# Predicted effects of antibody mutations against an actinomycete monooxygenase

The target is a monooxygenase from Actinomycetes; the sequence may be one domain of it.

Target sequence: MTDNGITLIDAWELPEDRIEESIARWRERVGLIHAAPGFRDARLHRRLFPESRFGLVNVAHWDSIEARDEALANPSFTASAATATSYATVHGGWYEVAAEFLDAGTR

Starting antibody, heavy and light variable domains: VH: QVQLQQSGAELMKPGASVKISCKATGYTSTSRFMEWVKQRPGHGLEWIGEIFMEFDIIHYNEKFKGKATFTADKSSNTAYMQLSSLTSEDSAVYYCARPGKGESFGMGYWGQGTSVTVSS VL: DIKMTQSPSSMYASLGERVTITCKASQDISKRLNWFQQKPGKSPKTLIYRTDKLADGVPSRFSGSGSGQDYSLTISSLEYEDMGIYYCLQYHALPFTFGSGTKLEIK

Folding the sequences together gives this model.
Amino acid sequence: MTDNGITLIDAWELPEDRIEESIARWRERVGLIHAAPGFRDARLHRRLFPESRFGLVNVAHWDSIEARDEALANPSFTASAATATSYATVHGGWYEVAAEFLDAGTR
Amino acid sequence: QVQLQQSGAELMKPGASVKISCKATGYTSTSRFMEWVKQRPGHGLEWIGEIFMEFDIIHYNEKFKGKATFTADKSSNTAYMQLSSLTSEDSAVYYCARPGKGESFGMGYWGQGTSVTVSS
Amino acid sequence: DIKMTQSPSSMYASLGERVTITCKASQDISKRLNWFQQKPGKSPKTLIYRTDKLADGVPSRFSGSGSGQDYSLTISSLEYEDMGIYYCLQYHALPFTFGSGTKLEIK
């Protein structure tokens, strides 16, 4: 039996000059949500090279979809949530761990 | 572990302003809402509003807009509530509270309360 | 604003008796309800969060239940230290609102 939770992965297509703004909005939004029960962690990745299709990739881990839904329904979070942006296209989905390797010598 | 230490009792004149502090100590962070609650004898508990110190995000109960003003000092993990234009209806015990383990919002930890008395 | 109707406003009960206190919300609050106990001269203390979850250090004789608009707090076997005033709080919508309280006394 594994308690791997669930993974949210969002890949963002957006203009280069909007990346810093989007990182700031993400920090504010996740700064509110990360205190919610069932949140595990989140990491926003900025592309290293302009040839990469996605300027930003978010990887977040939750105990369950229900835990995330409960967090997003909290009025303190939703009253302050940033509005969606029209300049970005987000390709997102939910995943579970299907396989993994961990270095047994480093834990 | 988490402790909320509030400033001491205040005896005030009508029309004055008072500023109440709430300092969080122990294992805690500025990434949680701090709640403010009013308790008058015979009137139960009323939610005044909340502040998220990290980003200065503030929500007021409409009933208290213009009466209460929230500020914070992140470096000292201290929230403040100022009450303006005091009247006898503002005489109450005021609490700060924060969520406990297992809930992102709630009042698992409470300050000891600050009594404000407005003279007649 | 969501109105919380708490019943009874006061009650007497005997040591060892099962005690039930209720709160009714004016709309569905999706289990976003906490219970508090307040003893004279003291701050409120959280007993139950999110309807049925026992707060740290709270005796197991306390339990909560409910859904939709109807919620209850139960003390399975009343002890002398349980005297005080009990409040519910909904956090489903801003502004957050409390019930009017139930004073519990031992006869």
């Amino acid at each position: 039996m594994t308690d791997n939770g669930i993974t949210l992965i969002d890949a963002w297509e957006l203009p280069e000059d909007r990346i810093e703004e989007s990182i700031a909005r993400w920090r504010e939004r996740v700064g509110l949500i990360h205190a919610a029960p069932g949140f595990r962690d989140a990491r926003l990745h900025r592309r290293l090279f302009p040839e990469s299709r996605f300027g930003l990739v978010n990887v977040a881990h939750w105990d369950s979809i229900e835990a995330r839904d409960e967090a997003l329904a909290n009025p303190s979070f939703t009253a302050s949530a940033a509005t969606a942006t029209s300049y970005a296209t987000v390709h997102g989905g939910w995943y579970e761990v299907a396989a993994e390797f961990l270095d047994a010598g480093t834990r | 572990q988490v402790q909320l230490q509030q400033s001491g009792a205040e005896l005030m004149k009508p029309g004055a302003s008072v500023k109440i502090s709430c300092k969080a100590t122990g294992y805690t962070s500025t990434s949680r809402f701090m709640e403010w609650v009013k308790q008058r004898p015979g009137h139960g508990l009323e939610w005044i509003g909340e502040i998220f110190m990290e980003f200065d995000i503030i929500h007021y109960n409409e009933k208290f807009k213009g009466k209460a003003t929230f500020t914070a000092d992140k470096s000292s993990n201290t929230a403040y509530m100022q009450l303006s234009s005091l009247t006898s209806e503002d005489s109450a015990v005021y609490y700060c509270a924060r969520p406990g383990k297992g809930e992102s919002f709630g009042m698992g930890y409470w300050g000891q309360g600050t009594s404000v008395t407005v003279s007649s | 604003d969501i109105k919380m109707t708490q019943s009874p406003s006061s009650m007497y009960a005997s040591l060892g008796e099962r005690v039930t206190i209720t709160c009714k919300a004016s709309q569905d609050i999706s289990k976003r309800l906490n219970w508090f106990q307040q003893k004279p001269g003291k701050s409120p203390k959280t007993l139950i969060y999110r309807t049925d979850k026992l707060a740290d250090g709270v005796p197991s004789r306390f339990s909560g239940s409910g859904s939709g608009q109807d919620y209850s707090l139960t003390i399975s076997s009343l002890e002398y230290e349980d005297m005080g005033i009990y409040y519910c709080l909904q956090y489903h919508a801003l502004p957050f609102t409390f019930g009017s309280g139930t004073k519990l006394e031992i006869k």

All structures and binding outcomes here are computed by a structure prediction model; no assay has measured any of them. Residues are numbered sequentially along each chain shown.

## Heavy p.Glu50Gly, heavy p.Phe105Val and light p.Tyr91Ile

The first candidate changes three loops. In the starting design, heavy Glu50 in CDR-H2 hydrogen-bonds to target Ser76, heavy Phe105 in CDR-H3 packs against target Asn74 and Ser76, and light Tyr91 in CDR-L3 makes only slight contact with target Asn74 and Pro75. The candidate is a far poorer predicted binder, so the starting design remains the incumbent. The model gives no reliable placement from which to read new contacts. Glycine cannot replace the side-chain hydrogen bond of Glu50, which may contribute, but the three effects cannot be separated.

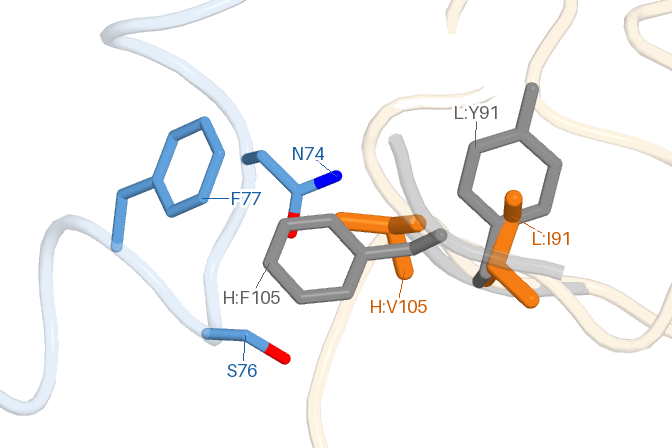
Heavy p.Phe105Val and light p.Tyr91Ile modelled onto the earlier pose near target Asn74, Ser76 and Phe77, with old side chains gray, new ones orange and target residues blue. Dashes in these pictures mark polar contacts in a single prediction; only those that persist from model to model count as bonds in the text.

## Heavy p.Phe33Tyr

Heavy Phe33 in CDR-H1 packs against target Leu32 and Ser76. The mutation keeps the aromatic ring and adds a hydroxyl group. It is predicted to be harmful, and the incumbent stays unchanged. No dependable new contacts emerge; a likely reason is that the added polar group is unwelcome beside Leu32.

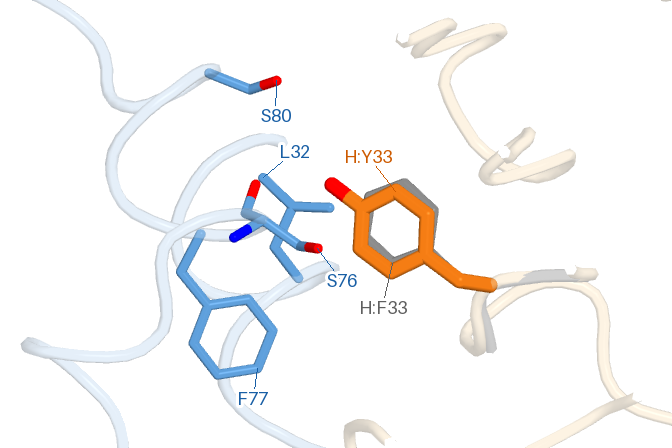
Heavy p.Phe33Tyr modelled onto the earlier pose, with target Leu32, Ser76, Phe77 and Ser80.

## Heavy p.Phe52Leu

Heavy Phe52 in CDR-H2 lies against target Gly31 and Leu32. Leucine preserves the apolar character but removes the ring. This mutation is predicted to diminish binding strongly, so phenylalanine is retained. The candidate's interface is too uncertain to describe, though the loss of aromatic surface against this part of the target probably matters.

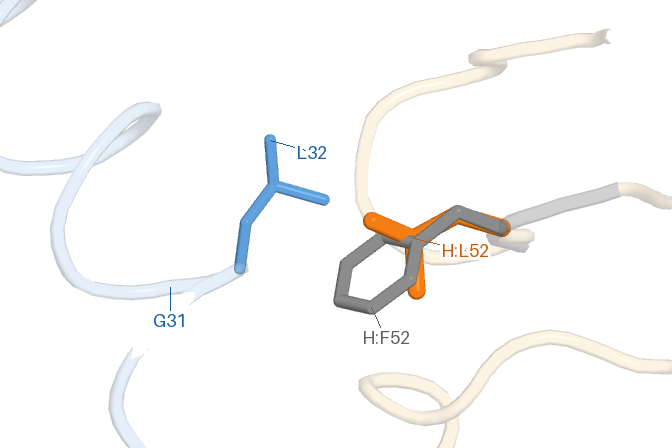
Heavy p.Phe52Leu modelled onto the earlier pose beside target Gly31 and Leu32.

## Heavy p.Glu50Ile and light p.Tyr91His

This candidate replaces heavy Glu50, the hydrogen-bonding partner of target Ser76, with an apolar residue. It also changes light Tyr91, which lightly touches target Asn74 and Pro75. The pair is predicted to be severely harmful, and neither mutation is carried forward. New contacts cannot be assigned with confidence. Isoleucine has no side-chain polar group to pair with Ser76, a plausible cause, although the histidine change may share the blame.

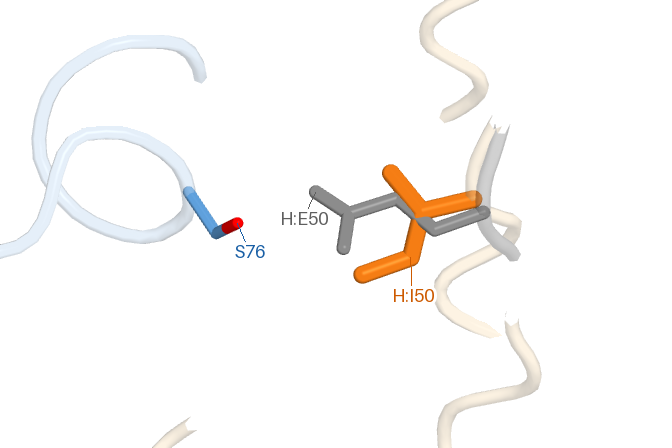
Heavy p.Glu50Ile modelled onto the earlier pose beside target Ser76.

## Heavy p.Ser31Tyr and heavy p.Glu103Met

Heavy Ser31 in CDR-H1 makes marginal contact with target Gly31, His34 and Ala35, while heavy Glu103 in CDR-H3 grazes target Pro37. Together, the two mutations are predicted to boost binding, and the candidate becomes the new incumbent. Tyr31 now packs against target Gly31 and His34; Met103 only brushes target Ala35. The larger aromatic side chain at position 31 may help by covering more of the target, but the pair was not separated.

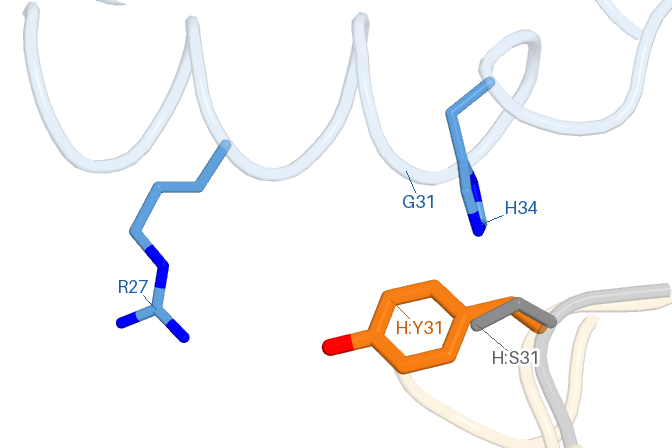
Heavy p.Ser31Tyr with target Arg27, Gly31 and His34.

## Light p.Phe96His

Light Phe96 in CDR-L3 packs against target Pro75. Histidine is still aromatic, but more polar. The candidate is a much poorer predicted binder than the incumbent, which keeps its phenylalanine. No trustworthy contact can be read for His96. The extra polarity beside a proline is a reasonable suspect.

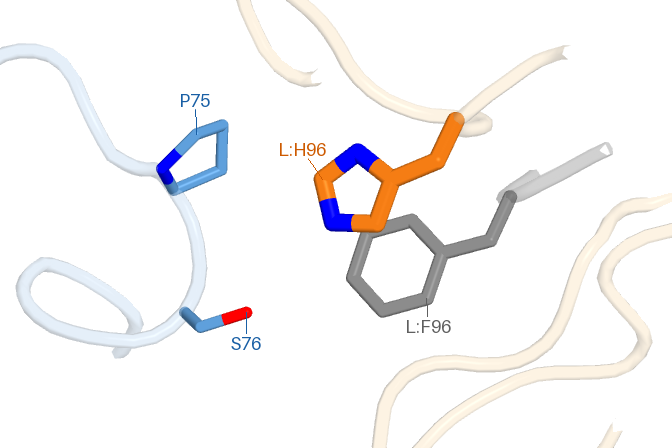
Light p.Phe96His with target Pro75 and Ser76.

## Light p.His92Asn

Light His92, also in CDR-L3, touches target Pro75 only lightly. Asparagine is smaller, polar and uncharged. The mutation is predicted to be helpful, and Asn92 joins the incumbent. Yet its contact with Pro75 is as slight as before, so the modelled contacts do not explain the gain.

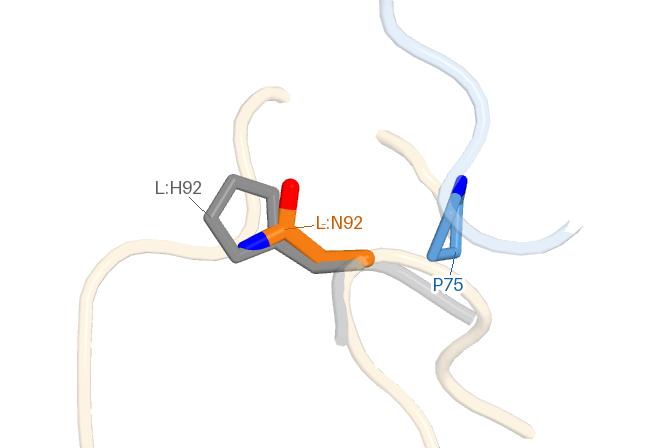
Light p.His92Asn beside target Pro75.

## Heavy p.His59Asp

Heavy His59 in CDR-H2 packs against target Ser76, Ala79 and Ser80, and also hydrogen-bonds to Ser80. Aspartate is shorter and negatively charged. The substitution is predicted to diminish binding greatly, leaving the incumbent with His59. The new residue has no clearly resolved contacts; placing a negative charge where histidine packs against Ala79 is one likely problem.

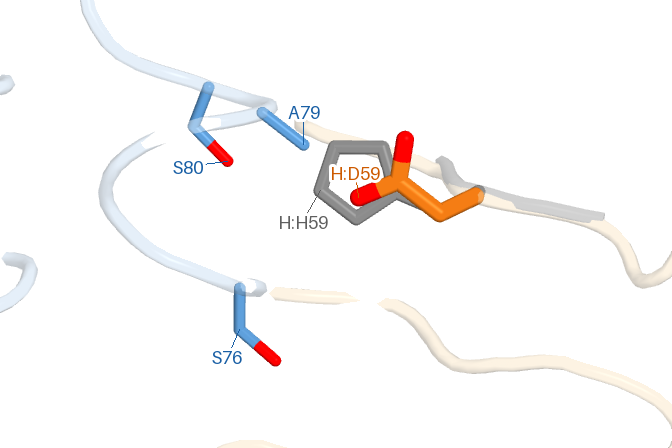
Heavy p.His59Asp modelled onto the earlier pose, with target Ser76, Ala79 and Ser80.

## Heavy p.Phe52Met and light p.Arg32Val

Heavy Phe52 packs on target Gly31 and Leu32. Across the interface, light Arg32 in CDR-L1 forms a salt bridge with target Glu70. Methionine removes the ring from the first site, and valine removes the positive charge from the second. As a pair they are predicted to be highly harmful, and both original residues stay. The interface is not confidently modelled. Losing the charge partner of Glu70 probably costs something, but the share due to each mutation is unknown.

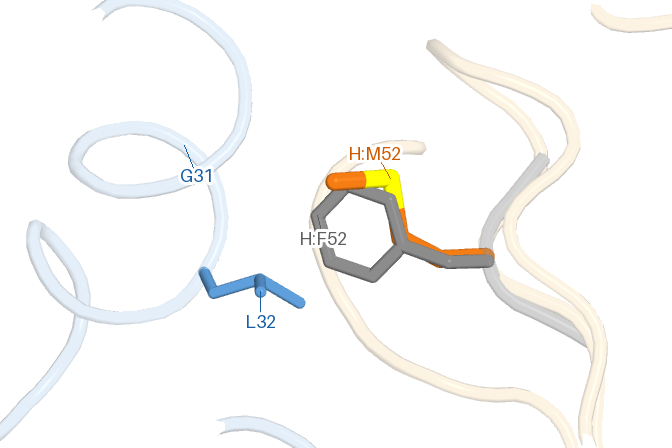
Heavy p.Phe52Met with target Gly31 and Leu32.

## Heavy p.Tyr31Ser, heavy p.Glu50Arg and light p.Leu94Ser

Three contacting residues change here. Heavy Tyr31 packs on target Gly31 and His34, heavy Glu50 hydrogen-bonds to target Ser76, and light Leu94 in CDR-L3 packs on target Pro75. Serine at heavy position 31 restores the starting residue. The candidate is a far weaker predicted binder, and the incumbent is untouched. No new contacts can be stated reliably. Shrinking two packing side chains plausibly reduces contact, but the charge reversal at position 50 is mixed in with it.

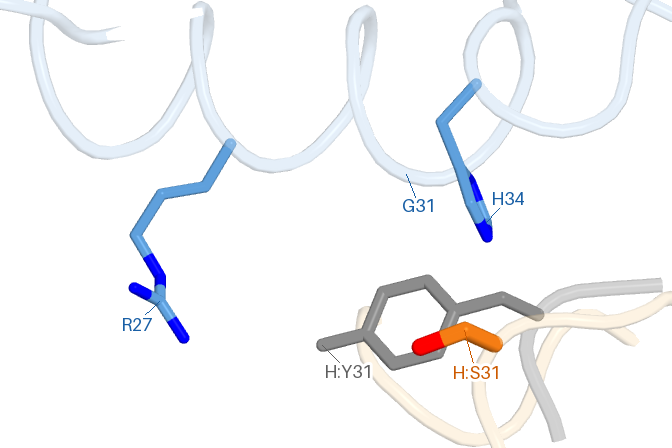
Heavy p.Tyr31Ser with target Arg27, Gly31 and His34.

## Light p.Leu94Arg

Here light Leu94, which packs on target Pro75, is changed alone. Arginine is longer and positively charged. Binding is predicted to diminish sharply, so Leu94 is kept. The model does not settle on an interface for Arg94. A charged group is probably a poor substitute for an apolar side chain against proline.

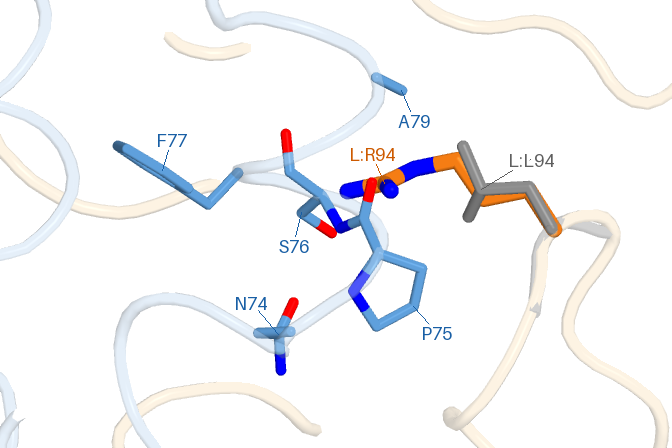
Light p.Leu94Arg modelled onto the earlier pose, with target Asn74, Pro75, Ser76, Phe77 and Ala79.

## Heavy p.Ser104Lys, light p.Asn92Val and light p.Ala93Val

Heavy Ser104 in CDR-H3 packs on target Ala36. Light Asn92 and Ala93, neighbors in CDR-L3, each lightly touch target Pro75. The combined mutations are predicted to be profoundly harmful, and none enters the incumbent. Their new contacts remain unresolved. Lysine brings both bulk and charge to a site where a small residue sits against alanine, which may be part of the trouble; the two valines cannot be cleared.

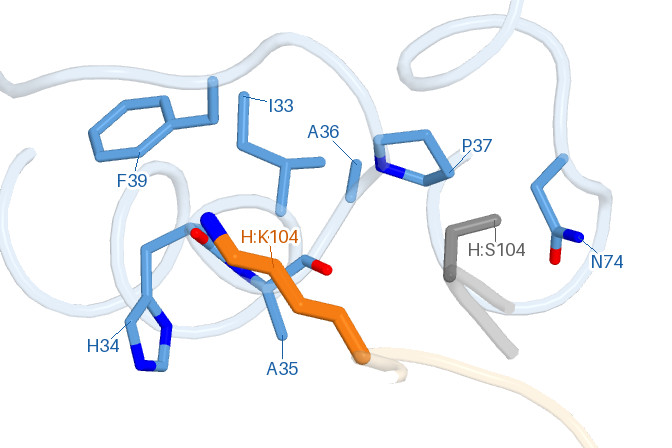
Heavy p.Ser104Lys modelled onto the earlier pose, with target Ile33, His34, Ala35, Ala36, Pro37, Phe39 and Asn74.

## Heavy p.Phe52Val

Heavy Phe52 again starts from its packing against target Gly31 and Leu32, and valine is the only change. It makes a far poorer predicted binder, and the incumbent keeps the aromatic residue. This time the new contacts are visible: Val52 still packs on Leu32 but loses Gly31. Elsewhere, heavy Tyr31 gains target Ala35 and heavy Phe55 gains Gly31, while heavy Ile57 loses Ser80 and heavy Phe105 loses Ser76. The smaller, ring-free side chain likely fills this site less well.

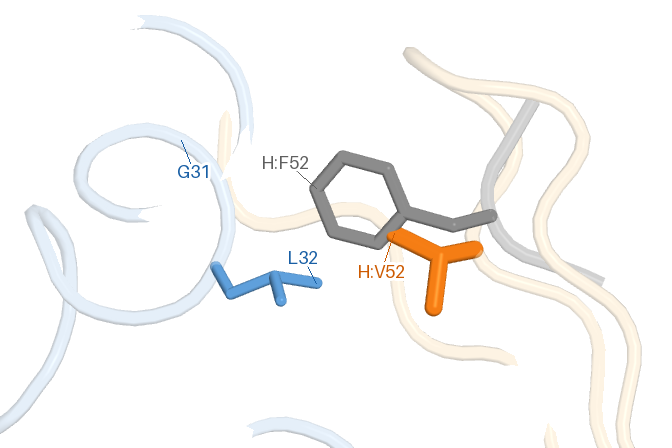
Heavy p.Phe52Val with target Gly31 and Leu32.

## Heavy p.Tyr31Leu and heavy p.Phe55Leu

Heavy Tyr31 packs on target Gly31 and His34; heavy Phe55 in CDR-H2 packs on target Arg27 and Glu28. Both become leucine. The double mutation is predicted to be very damaging, and both aromatic residues remain in the incumbent. The candidate's contacts are not reliably defined. Loss of aromatic surface is a likely factor, though the two positions cannot be judged separately.

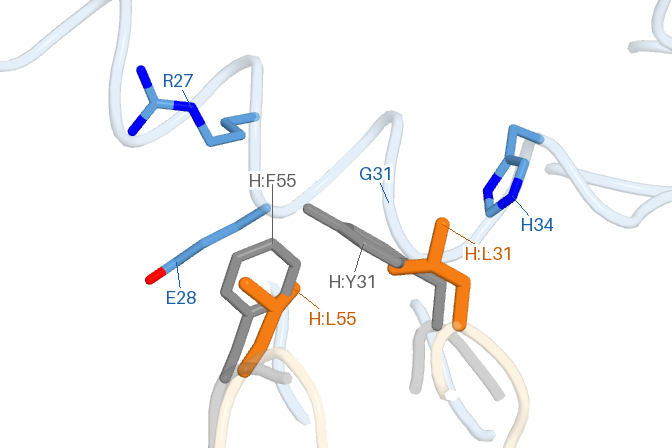
Heavy p.Tyr31Leu and p.Phe55Leu with target Arg27, Glu28, Gly31 and His34.

## Heavy p.Arg32Gln, heavy p.Met53Pro and light p.Phe96Val

Heavy Arg32 in CDR-H1 packs on target Ala35, heavy Met53 in CDR-H2 has no lasting target contact, and light Phe96 packs on target Pro75. The trio is a better predicted binder and becomes the incumbent. Gln32 only skims Ala35, while Pro53 and Val96 have no steady contact. Heavy Phe55 gains Gly31, and the backbone of heavy Ser104 gains a hydrogen bond to target Asn74. Against that, Ser104 loses Ala36, and heavy Phe105 loses Asn74 and Ser76. This mixed exchange does not clearly explain the improvement, nor which mutation drives it.

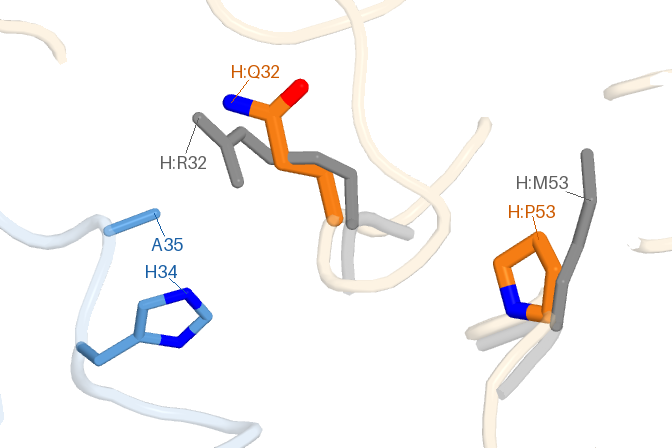
Heavy p.Arg32Gln and p.Met53Pro with target His34 and Ala35.

## Heavy p.Glu50Gly and light p.Arg32His

Heavy Glu50 hydrogen-bonds to target Ser76, and light Arg32 forms a salt bridge with target Glu70. Glycine removes the first side chain; histidine is less reliably charged than arginine. The pair is predicted to be strongly harmful, so the incumbent retains both residues. No firm replacement contacts appear. Weakening these two polar interactions is a likely cause, in unknown proportion.

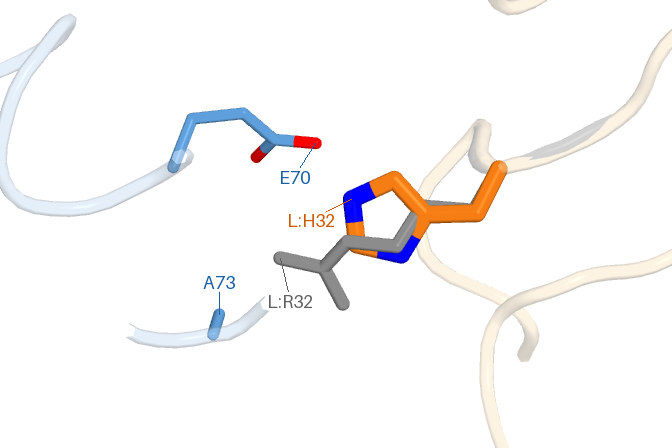
Light p.Arg32His modelled onto the earlier pose, with target Glu70 and Ala73.

## Light p.Arg50Lys

Light Arg50 in CDR-L2 packs on target Glu70 and forms a salt bridge with it. Lysine retains the positive charge. The mutation is predicted to be harmless, with binding about the same, and the incumbent keeps Arg50. Lys50 preserves both the packing and the salt bridge, which probably accounts for the lack of change.

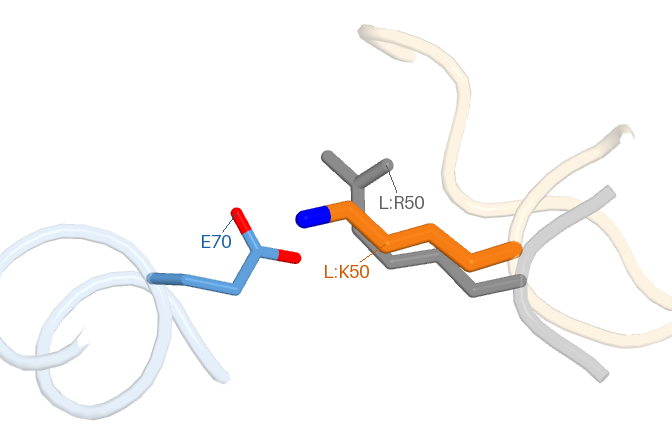
Light p.Arg50Lys with target Glu70.

## Final design

The overall best is the incumbent carrying heavy p.Ser31Tyr, p.Arg32Gln, p.Met53Pro and p.Glu103Met, with light p.His92Asn and p.Phe96Val. It is a far better predicted binder than the starting design, although its modelled interface is only moderately confident.

Final antibody, heavy and light variable domains: VH: QVQLQQSGAELMKPGASVKISCKATGYTSTYQFMEWVKQRPGHGLEWIGEIFPEFDIIHYNEKFKGKATFTADKSSNTAYMQLSSLTSEDSAVYYCARPGKGMSFGMGYWGQGTSVTVSS VL: DIKMTQSPSSMYASLGERVTITCKASQDISKRLNWFQQKPGKSPKTLIYRTDKLADGVPSRFSGSGSGQDYSLTISSLEYEDMGIYYCLQYNALPVTFGSGTKLEIK

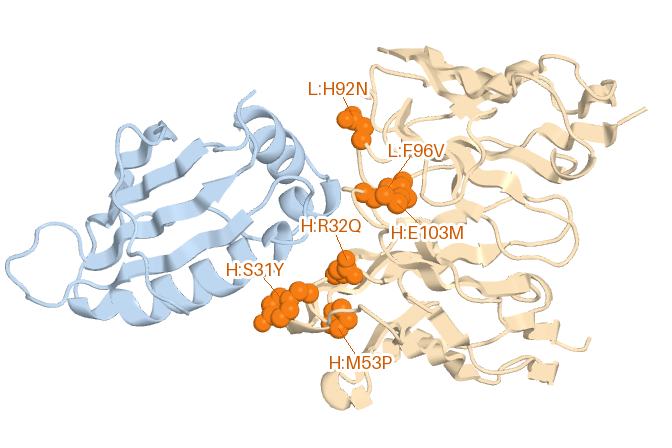
The whole final complex, with the target pale blue, the antibody pale orange and the side chains that differ from the start shown as orange spheres.

## What this target wants from a binder

The predictions favor an aromatic heavy-chain surface against the target's Gly31 and Leu32 region. Phe52 has the clearest support: leucine and valine each fail alone in the predictions, and methionine fares badly in a pair. Phe33 is preferred over tyrosine, so an added hydroxyl is best avoided there. Tyr31 and Phe55 also appear worth keeping, but their evidence comes from combined mutations.

Near target Ser76 and Ser80, the predictions favor His59 over aspartate. Glu50 is best kept for its modelled hydrogen bond to Ser76; glycine, isoleucine and arginine all appear in poor candidates, but never alone.

On the light chain, an apolar Leu94 suits target Pro75, and arginine should be avoided. Position 96 is subtler: histidine is predicted to be harmful, while valine is accepted within a helpful trio, so contact with Pro75 is not essential there. Target Glu70 favors positive partners. Lysine can stand in for Arg50, whereas replacing Arg32 with valine or histidine occurs only in poor pairs.